Q: Which surface of the target, the probable transcription termination protein NusA from the TACK group, does this 63-residue minibinder cover?
Target: MITRRKVTIAPEQLRYIKLFQDMLGVSPRDVVEDKEENRLIFVVEKGDLGRAVGRGGRKLKAMKRFLKGDLDYDIEVVEFDDSPEGFIANLLSPARVQKVKIVHQDDGITAIAYVLDEDKSLAIGRNGRRIKRTRLLAKRWYDIDNVKIATWVPHDSR
Starting binder: MLSEKERKELEEELSELRELRKNYEEQIKNYPKNSPEVQFLIDKIFELLRMMFKIFVKLEDNQ

Here is the predicted structure of the unmutated complex.
């Protein structure tokens, strides 16, 4: 039911995308600058994360150190997914998402991500950084107005 | 594997590129924010970042 938005890439974003491609050897589909959290969030195609991080994560670690040292940016990399549920699960990684439910309400579209109870703090992230990233990109790519974290409760199938 | 001489040469090259990047960053202050001069200087800065990263990786891989 939810349709992917057409996202326009600005010239400044193209510079970051080109830089990422030159540094890590994959072309991300998007980059978002989160000035409040002083980070760049790169969205790579499904399957490209392994290539971007390199052997033992070495390439990505080097890029993070380089850009943090010289430009004072935190770098985050997430995989795109052609489904809003899959994308939200990716954005909440490494929290283990069991299910994502999309709910249409009077005040907009809400995604409810069901995570294992022990992963709820991880899904929110330190200072809410992970849930804030998730809300930002879910809105940008799927026009989802809110993302909420709920505890996954195993079914009692009697 | 890098020799001590090779490492020092790479560190000097990285330092030179960093100083050139900083010089471009200072030049940007002389122009209006959206001017063609600023766009040209930003493009040069990104070119330098690419070159600097290649050197940085060589130094990191051979510590």
């Amino acid at each position: 039911m939810i349709t992917r938005r057409k996202v326009t890439i600005a010239p400044e974003q193209l510079r970051y995308i080109k830089l990422f491609q030159d540094m890590l050897g994959v072309s991300p589909r998007d980059v978002v600058e989160d000035k409040e959290e002083n980070r760049l969030i790169f969205v790579v195609e499904k399957g490209d994360l392994g290539r971007a991080v390199g052997r033992g994560g070495r390439k990505l670690k080097a890029m993070k150190r380089f850009l943090k040292g010289d430009l004072d940016y935190d770098i985050e990399v997430v995989e795109f997914d052609d489904s809003p549920e899959g994308f939200i699960a990716n954005l909440l990684s490494p929290a283990r998402v069991q299910k994502v439910k999309i709910v249409h309400q009077d005040d907009g579209i809400t995604a409810i991500a069901y995570v294992l109870d022990e992963d709820k703090s991880l899904a929110i992230g330190r200072n809410g950084r992970r849930i804030k990233r998730t809300r930002l990109l879910a809105k940008r790519w799927y026009d989802i107005d809110n993302v909420k974290i709920a505890t996954w409760v195993p079914h009692d199938s009697r | 594997m890098l020799s001590e001489k090779e490492r020092k040469e790479l560190e000097e090259e990285l330092s030179e590129l960093r100083e050139l990047r900083k010089n471009y960053e200072e030049q940007i202050k002389n122009y209006p924010k959206n001017s063609p001069e600023v766009q040209f200087l930003i493009d040069k800065i990104f070119e330098l970042l690419r070159m600097m990263f290649k050197i940085f990786v060589k130094l990191e891989d051979n510590q």

A: A helical patch where target Leu19, Met23, Ala62, Met63, Phe66 and Leu71 form a nonpolar floor, edged by charged Arg15, Asp22, Arg58, Arg65 and Asp70. The binder lays its second helix across it, while its first helix reaches target Asp70. All structures and binding effects here are computed predictions, not measurements.

Q: The starting binder is the first incumbent, the design to beat. Does mutating it with Arg18→Pro/Arg21→Leu improve predicted affinity?

A: No, predicted affinity drops sharply. Both first-helix arginines form salt bridges with target Asp70, and the mutant has no reliable placement. Neither replacement is charged, and proline may also disrupt the helix.

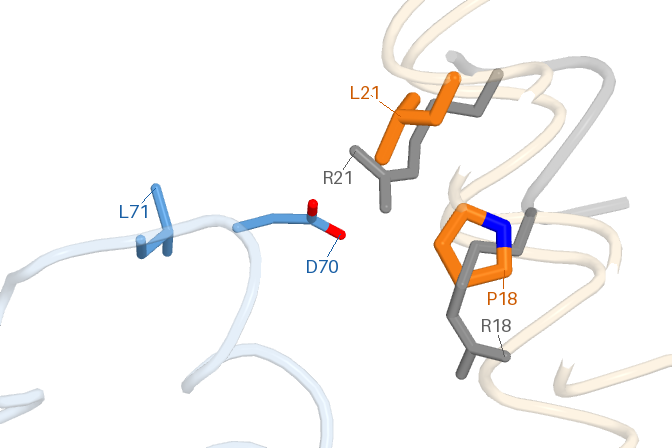
Arg21→Leu/Arg18→Pro near target Asp70 and Leu71, with old side chains gray, new ones orange and target residues blue. In every panel, a dashed line is a polar contact in that particular model; the text follows the consensus of the predictions, so the two can differ.

Q: Characterise the binding outcome of Leu49→Gly/Phe53→Leu/Val57→Ile.

A: Severely impaired binding is predicted, with no trustworthy pose. In the incumbent's second helix, Leu49 and Phe53 cover much of the target's floor, while Val57 only grazes target Ala62. Shrinking the first two probably removes too much nonpolar surface.

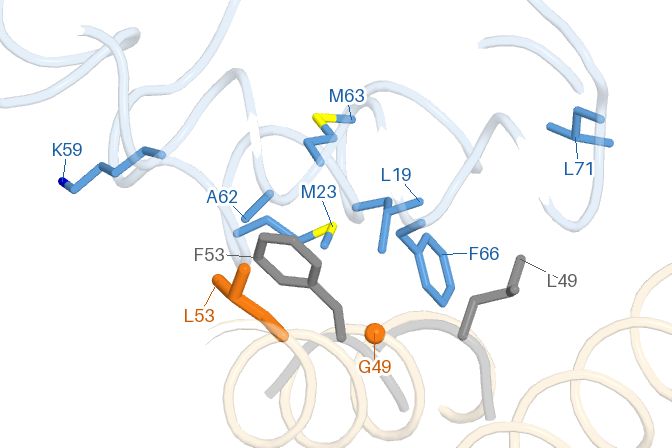
Phe53→Leu/Leu49→Gly with target Leu19, Met23 and Phe66.

Q: Does Arg21→Tyr/Glu60→Met bring stronger binding than the incumbent's?

A: No, modelled binding weakens. The binder gives up salt bridges to target Asp70 and Arg65. In return Tyr21 brushes target Leu71 and Met60 rests on target Ala62, apparently too little compensation.

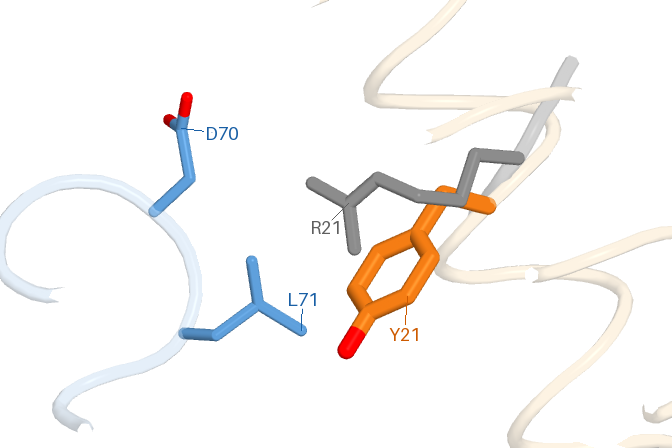
Arg21→Tyr beside target Asp70 and Leu71.

Q: Is affinity improved by Phe46→Val/Phe53→Ile/Val57→Leu?

A: No, computed affinity falls steeply. Val46 keeps target Arg15 but loses Tyr16 and Leu19, Ile53 moves off target Ala62 and Met63 toward Leu19 and Asp22, and Leu57 skims target Met23. The binder shifts and finds new salt bridges, but the smaller, branched side chains seem poor substitutes for the rings.

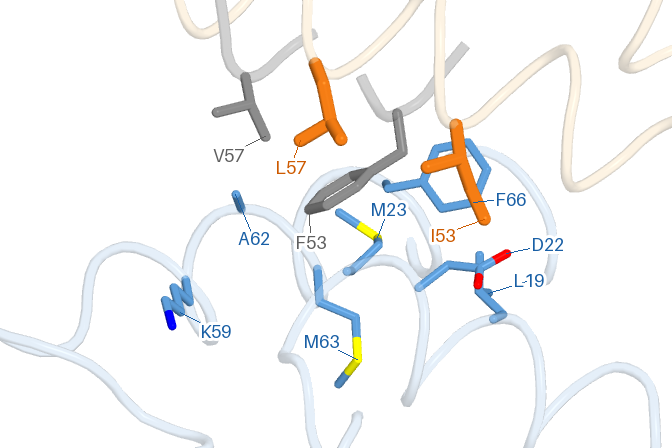
Phe53→Ile/Val57→Leu with target Leu19, Met23 and Phe66.

Q: How do you characterise binding with Leu49→Gly/Glu60→Ile?

A: Greatly impaired, by prediction, and the binder's position is uncertain. Glycine has no side chain to meet target Leu19, Phe66 and Leu71, and it destabilises helices. Isoleucine cannot keep the salt bridge to target Arg65.

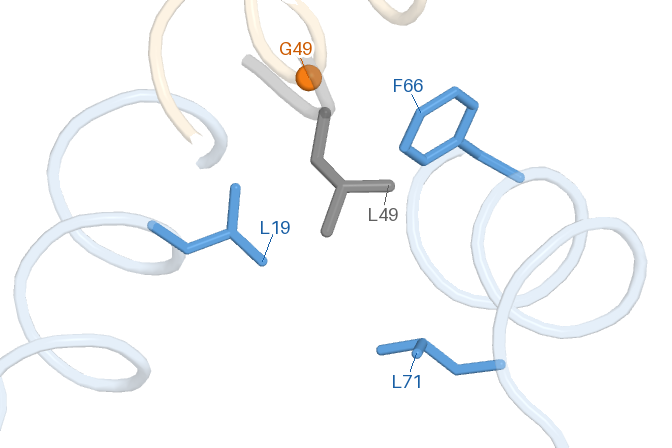
Leu49→Gly with target Leu19, Phe66 and Leu71.

Q: Does stronger binding result from Arg21→Glu/Phe46→Trp/Asp61→Asn?

A: No, predicted binding is far weaker, and no convincing complex emerges. Glu21 could repel target Asp70, Asn61 lacks the charge that pairs with target Arg58, and Trp46 may crowd target Arg15, Tyr16 and Leu19.

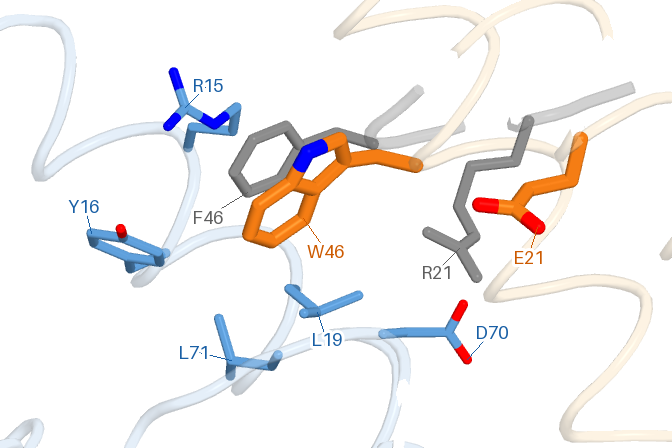
Phe46→Trp/Arg21→Glu with target Arg15, Leu19 and Asp70.

Q: Does Ile42→Tyr/Glu60→Tyr improve affinity?

A: Yes, predicted affinity improves, making this the incumbent. Tyr42 lies against target Arg15, as isoleucine does. Tyr60 trades the salt bridge with target Arg65 for packing against that residue and Ala62, and binder Gln39 gains a backbone hydrogen bond with Arg15. Aromatic rings suit arginine's long chain and flat tip, though either tyrosine could carry the gain.

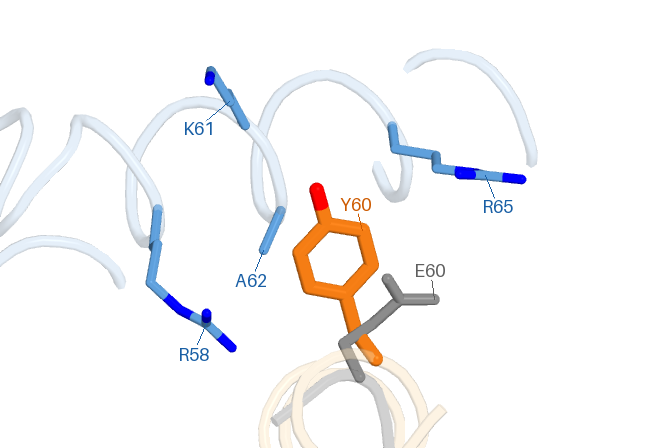
Glu60→Tyr with target Arg58, Lys61, Ala62 and Arg65.

Q: Characterise the outcome of Phe46→His/Arg50→Leu.

A: Improved binding is predicted, and both mutations join the incumbent. His46 leaves target Arg15 and Tyr16, keeps Leu19, meets Lys18 and hydrogen-bonds to Asp22. Leu50 gives up the salt bridge to target Asp22 but lies against it and Met23. Histidine seems to take over the polar job while leucine extends the nonpolar face, outweighing the loss of binder Gln39's and Asp43's bonds to target Arg15.

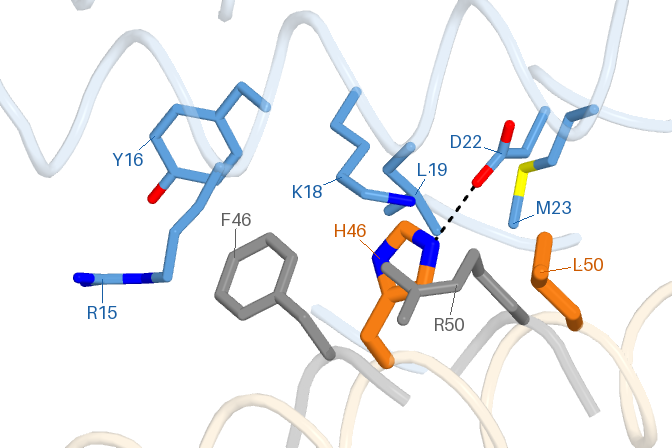
Phe46→His/Arg50→Leu with target Lys18, Leu19, Asp22 and Met23.

Q: Does Leu49→Ala/Phe56→Val bind more strongly than the incumbent?

A: No, modelled binding weakens greatly. Ala49 no longer reaches target Leu19, nor Val56 target Arg65, and binder Phe53 loses target Phe66. The shorter side chains probably leave the centre loosely filled.

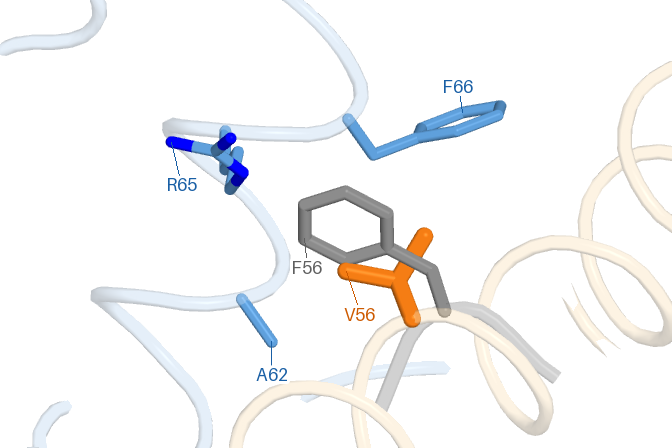
Phe56→Val with target Ala62, Arg65 and Phe66.

Q: Is affinity improved by Glu25→Asp/Lys29→Glu/Asn30→Lys?

A: Yes, computed affinity improves, and this becomes the incumbent. None of these first-helix positions touches the target steadily, before or after. Binder Leu49 gains contact with target Asp70 as binder Arg18 loses its salt bridge there, but the contacts offer no clear explanation.

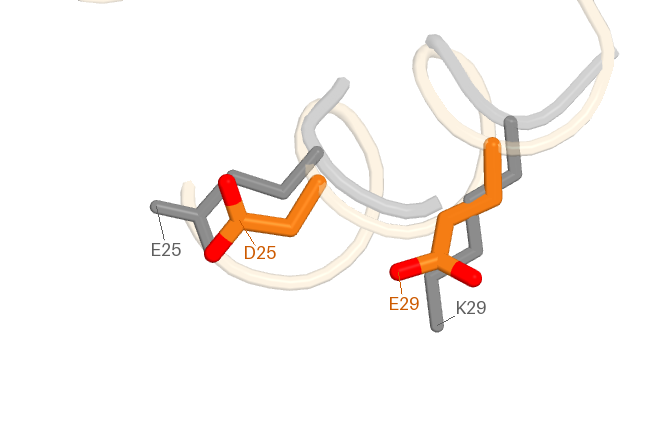
Glu25→Asp/Lys29→Glu, with no target residue close enough to draw.

Q: Describe the binding outcome of Lys5→Glu/Glu26→Lys/Met51→Lys.

A: Essentially unchanged binding is predicted, so the incumbent stays. All three positions lack steady target contact, and binder Leu50's loss of target Leu19 appears to cost little.

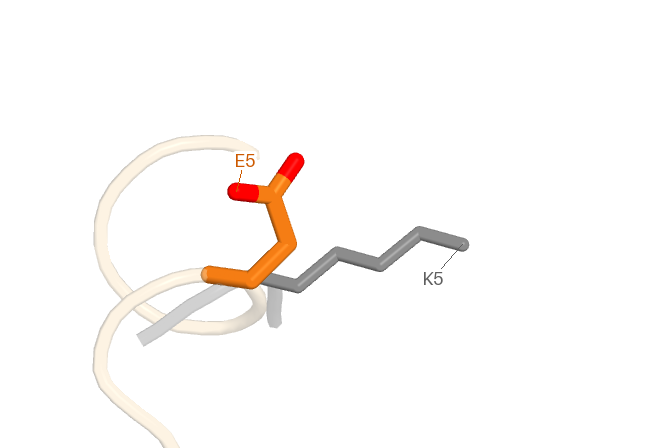
Lys5→Glu, with no target residue within drawing range.

Q: Does His46→Phe/Phe53→Trp/Val57→Thr strengthen binding?

A: No, expected binding is much weaker. Phe46 forfeits the hydrogen bond to target Asp22, and Thr57 loses a faint contact with target Ala62. Trp53 keeps phenylalanine's partners, but binder Leu49 comes off target Phe66 and Leu50 off target Leu19. The larger ring may displace its neighbours, and new polar contacts elsewhere do not compensate.

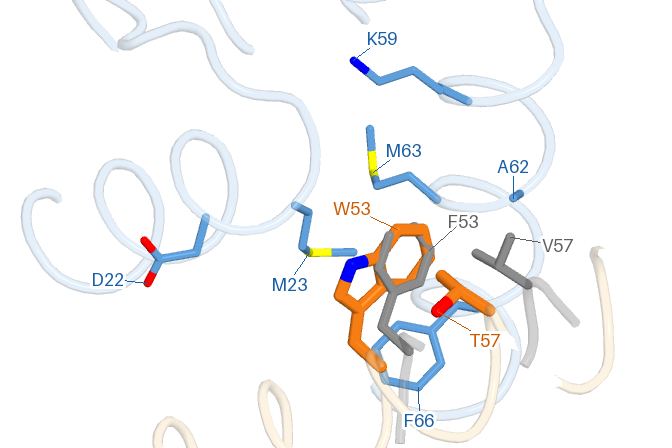
Phe53→Trp/Val57→Thr with target Met23, Ala62, Met63 and Phe66.

Q: Does affinity improve with Arg21→Tyr/Tyr42→Ser?

A: No, predicted affinity drops heavily. Tyr21 exchanges the salt bridge to target Asp70 for contact with Leu71, and little Ser42 hardly reaches target Arg15. Both rim contacts may matter, since binder Arg18 pairs with Asp70 again without rescuing the design.

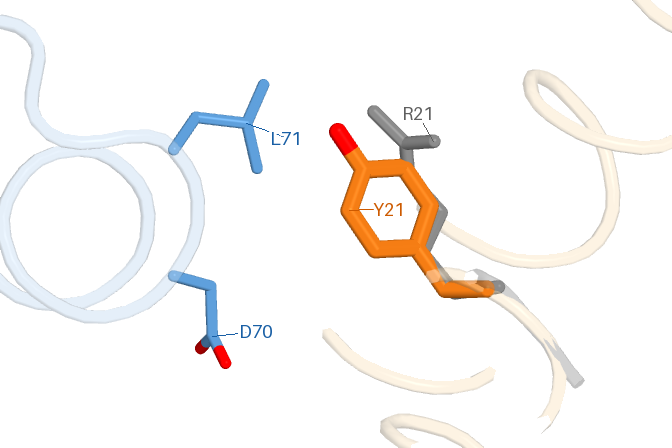
Arg21→Tyr next to target Asp70 and Leu71.

Q: Characterise binding after Tyr42→Trp/Leu49→His/Phe53→Leu.

A: Strongly impaired binding is predicted. Trp42 still meets target Arg15, but His49 puts a polar ring against target Leu19 and Phe66, plausibly a poor match. Leu53 and binder Tyr60 both lose target Ala62, and binder Arg21's salt bridge breaks.

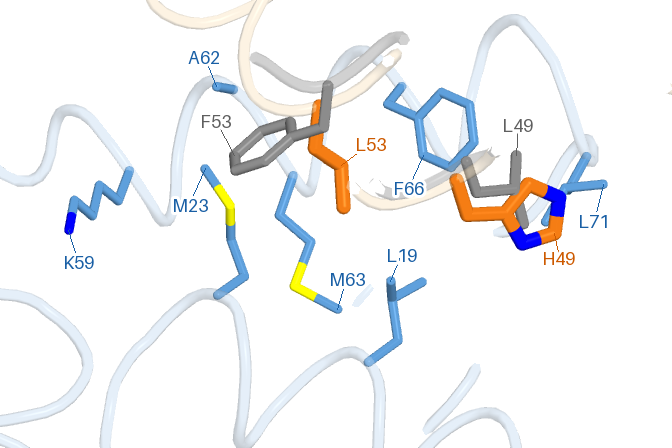
Phe53→Leu/Leu49→His with target Leu19, Met23 and Phe66.

Q: Does Asn34→Asp/Met51→Lys give stronger binding?

A: No, computed binding weakens drastically, with no dependable pose. Neither Asn34, in the binder's loop, nor Met51 steadily touches the target in the incumbent, so contacts do not account for this.

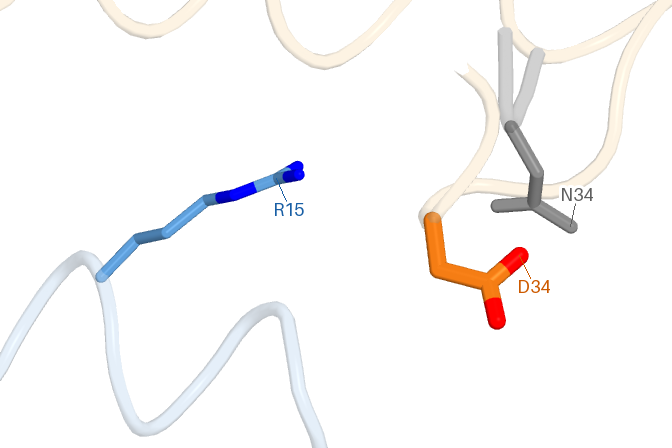
Asn34→Asp near target Arg15.

Q: Does Lys5→Glu/Glu19→Lys/Met51→Lys raise affinity?

A: No, predicted affinity is steady, and the incumbent remains. These binder positions stay clear of the target, which probably explains why their charges matter so little here.

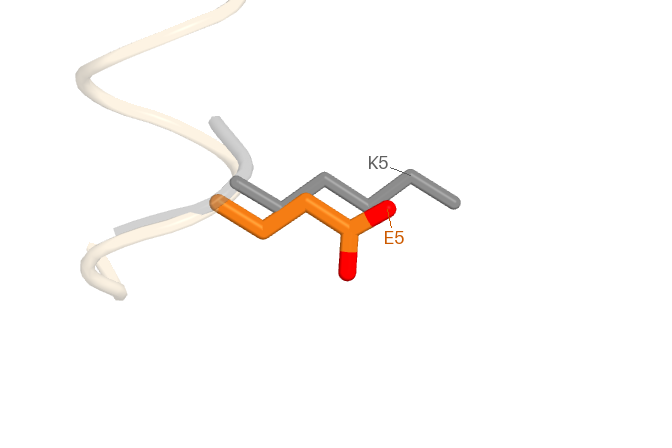
Lys5→Glu, with no target residue near enough to show.

Q: What is the binding outcome of Lys33→Pro/Met51→Lys?

A: Badly impaired binding is predicted. Pro33 gains a backbone hydrogen bond with target Arg15, while binder Leu49 loses target Asp70 and Tyr60 loses target Lys61. Since Lys51 is tolerated in two other rounds, proline reshaping the loop is the likelier cause, though it is not tested alone.

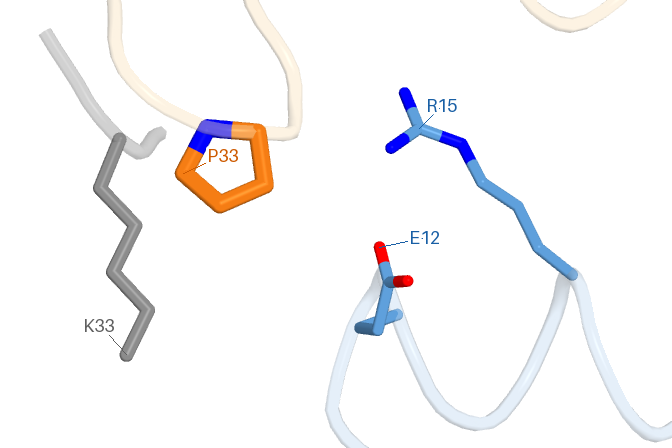
Lys33→Pro near target Glu12 and Arg15, with the old binder laid onto the new pose.

Q: Does Asn34→Asp/Asp61→Glu bring stronger binding?

A: No, modelled binding roughly matches the incumbent, which stays. Asp34 makes no steady contact, and Glu61 only grazes target Arg58, suggesting that salt bridge is dispensable. Asp34 and Lys51 each appear in tolerated designs, so their poor showing together remains unexplained.

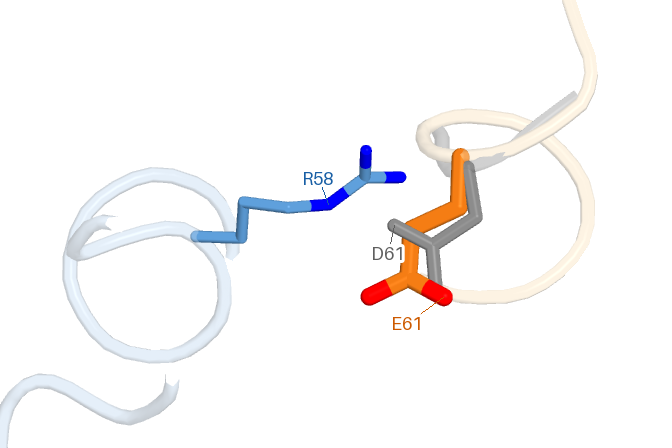
Asp61→Glu beside target Arg58.

Q: Is affinity improved by Tyr42→His/Phe53→Val?

A: No, predicted affinity plunges. His42 lets go of target Arg15, and Val53 leaves target Ala62 and Phe66 for Leu19, Asp22 and Leu67. The binder shifts, losing Arg21's salt bridge and His46's packing. As with Ile53, a smaller side chain seems unable to hold the helix in position.

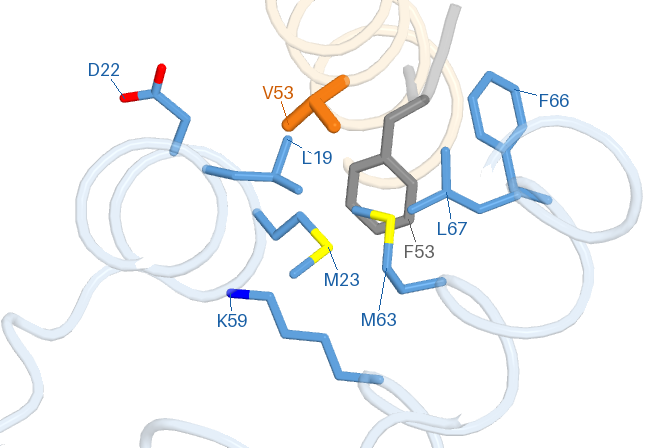
Phe53→Val with target Leu19, Met23, Met63 and Phe66.

Q: Which design is best overall?

A: The one carrying Glu25→Asp/Lys29→Glu/Asn30→Lys/Ile42→Tyr/Phe46→His/Arg50→Leu/Glu60→Tyr. It is predicted to bind far better than the start, with a confidently modelled interface.
Final binder: MLSEKERKELEEELSELRELRKNYDEQIEKYPKNSPEVQFLYDKIHELLLMMFKIFVKLYDNQ

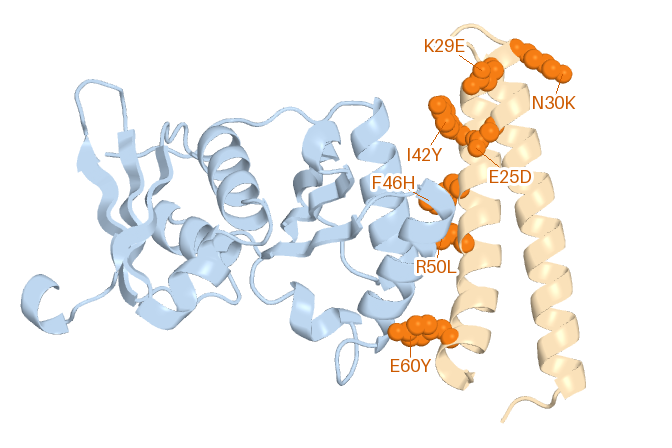
The final complex, with the target pale blue, the binder pale orange and side chains that differ from the start as orange spheres.

Q: What does this target want from a binder?

A: The predictions favor a well-filled nonpolar centre: binder Leu49, Leu50, Met52, Phe53 and Phe56 over target Leu19, Met23, Ala62, Met63 and Phe66. At the rim they favor tyrosines at binder positions 42 and 60 against target Arg15 and Arg65, His46 hydrogen-bonding to target Asp22, and Arg21 pairing with target Asp70. Binder Asp61's salt bridge looks less important.

They disfavor small or polar residues at binder position 49, shrinking 56, replacing Phe53 with anything tried, removing Arg21's charge, and proline at 18 or 33. Because every round combines mutations, these preferences are inferences about individual positions.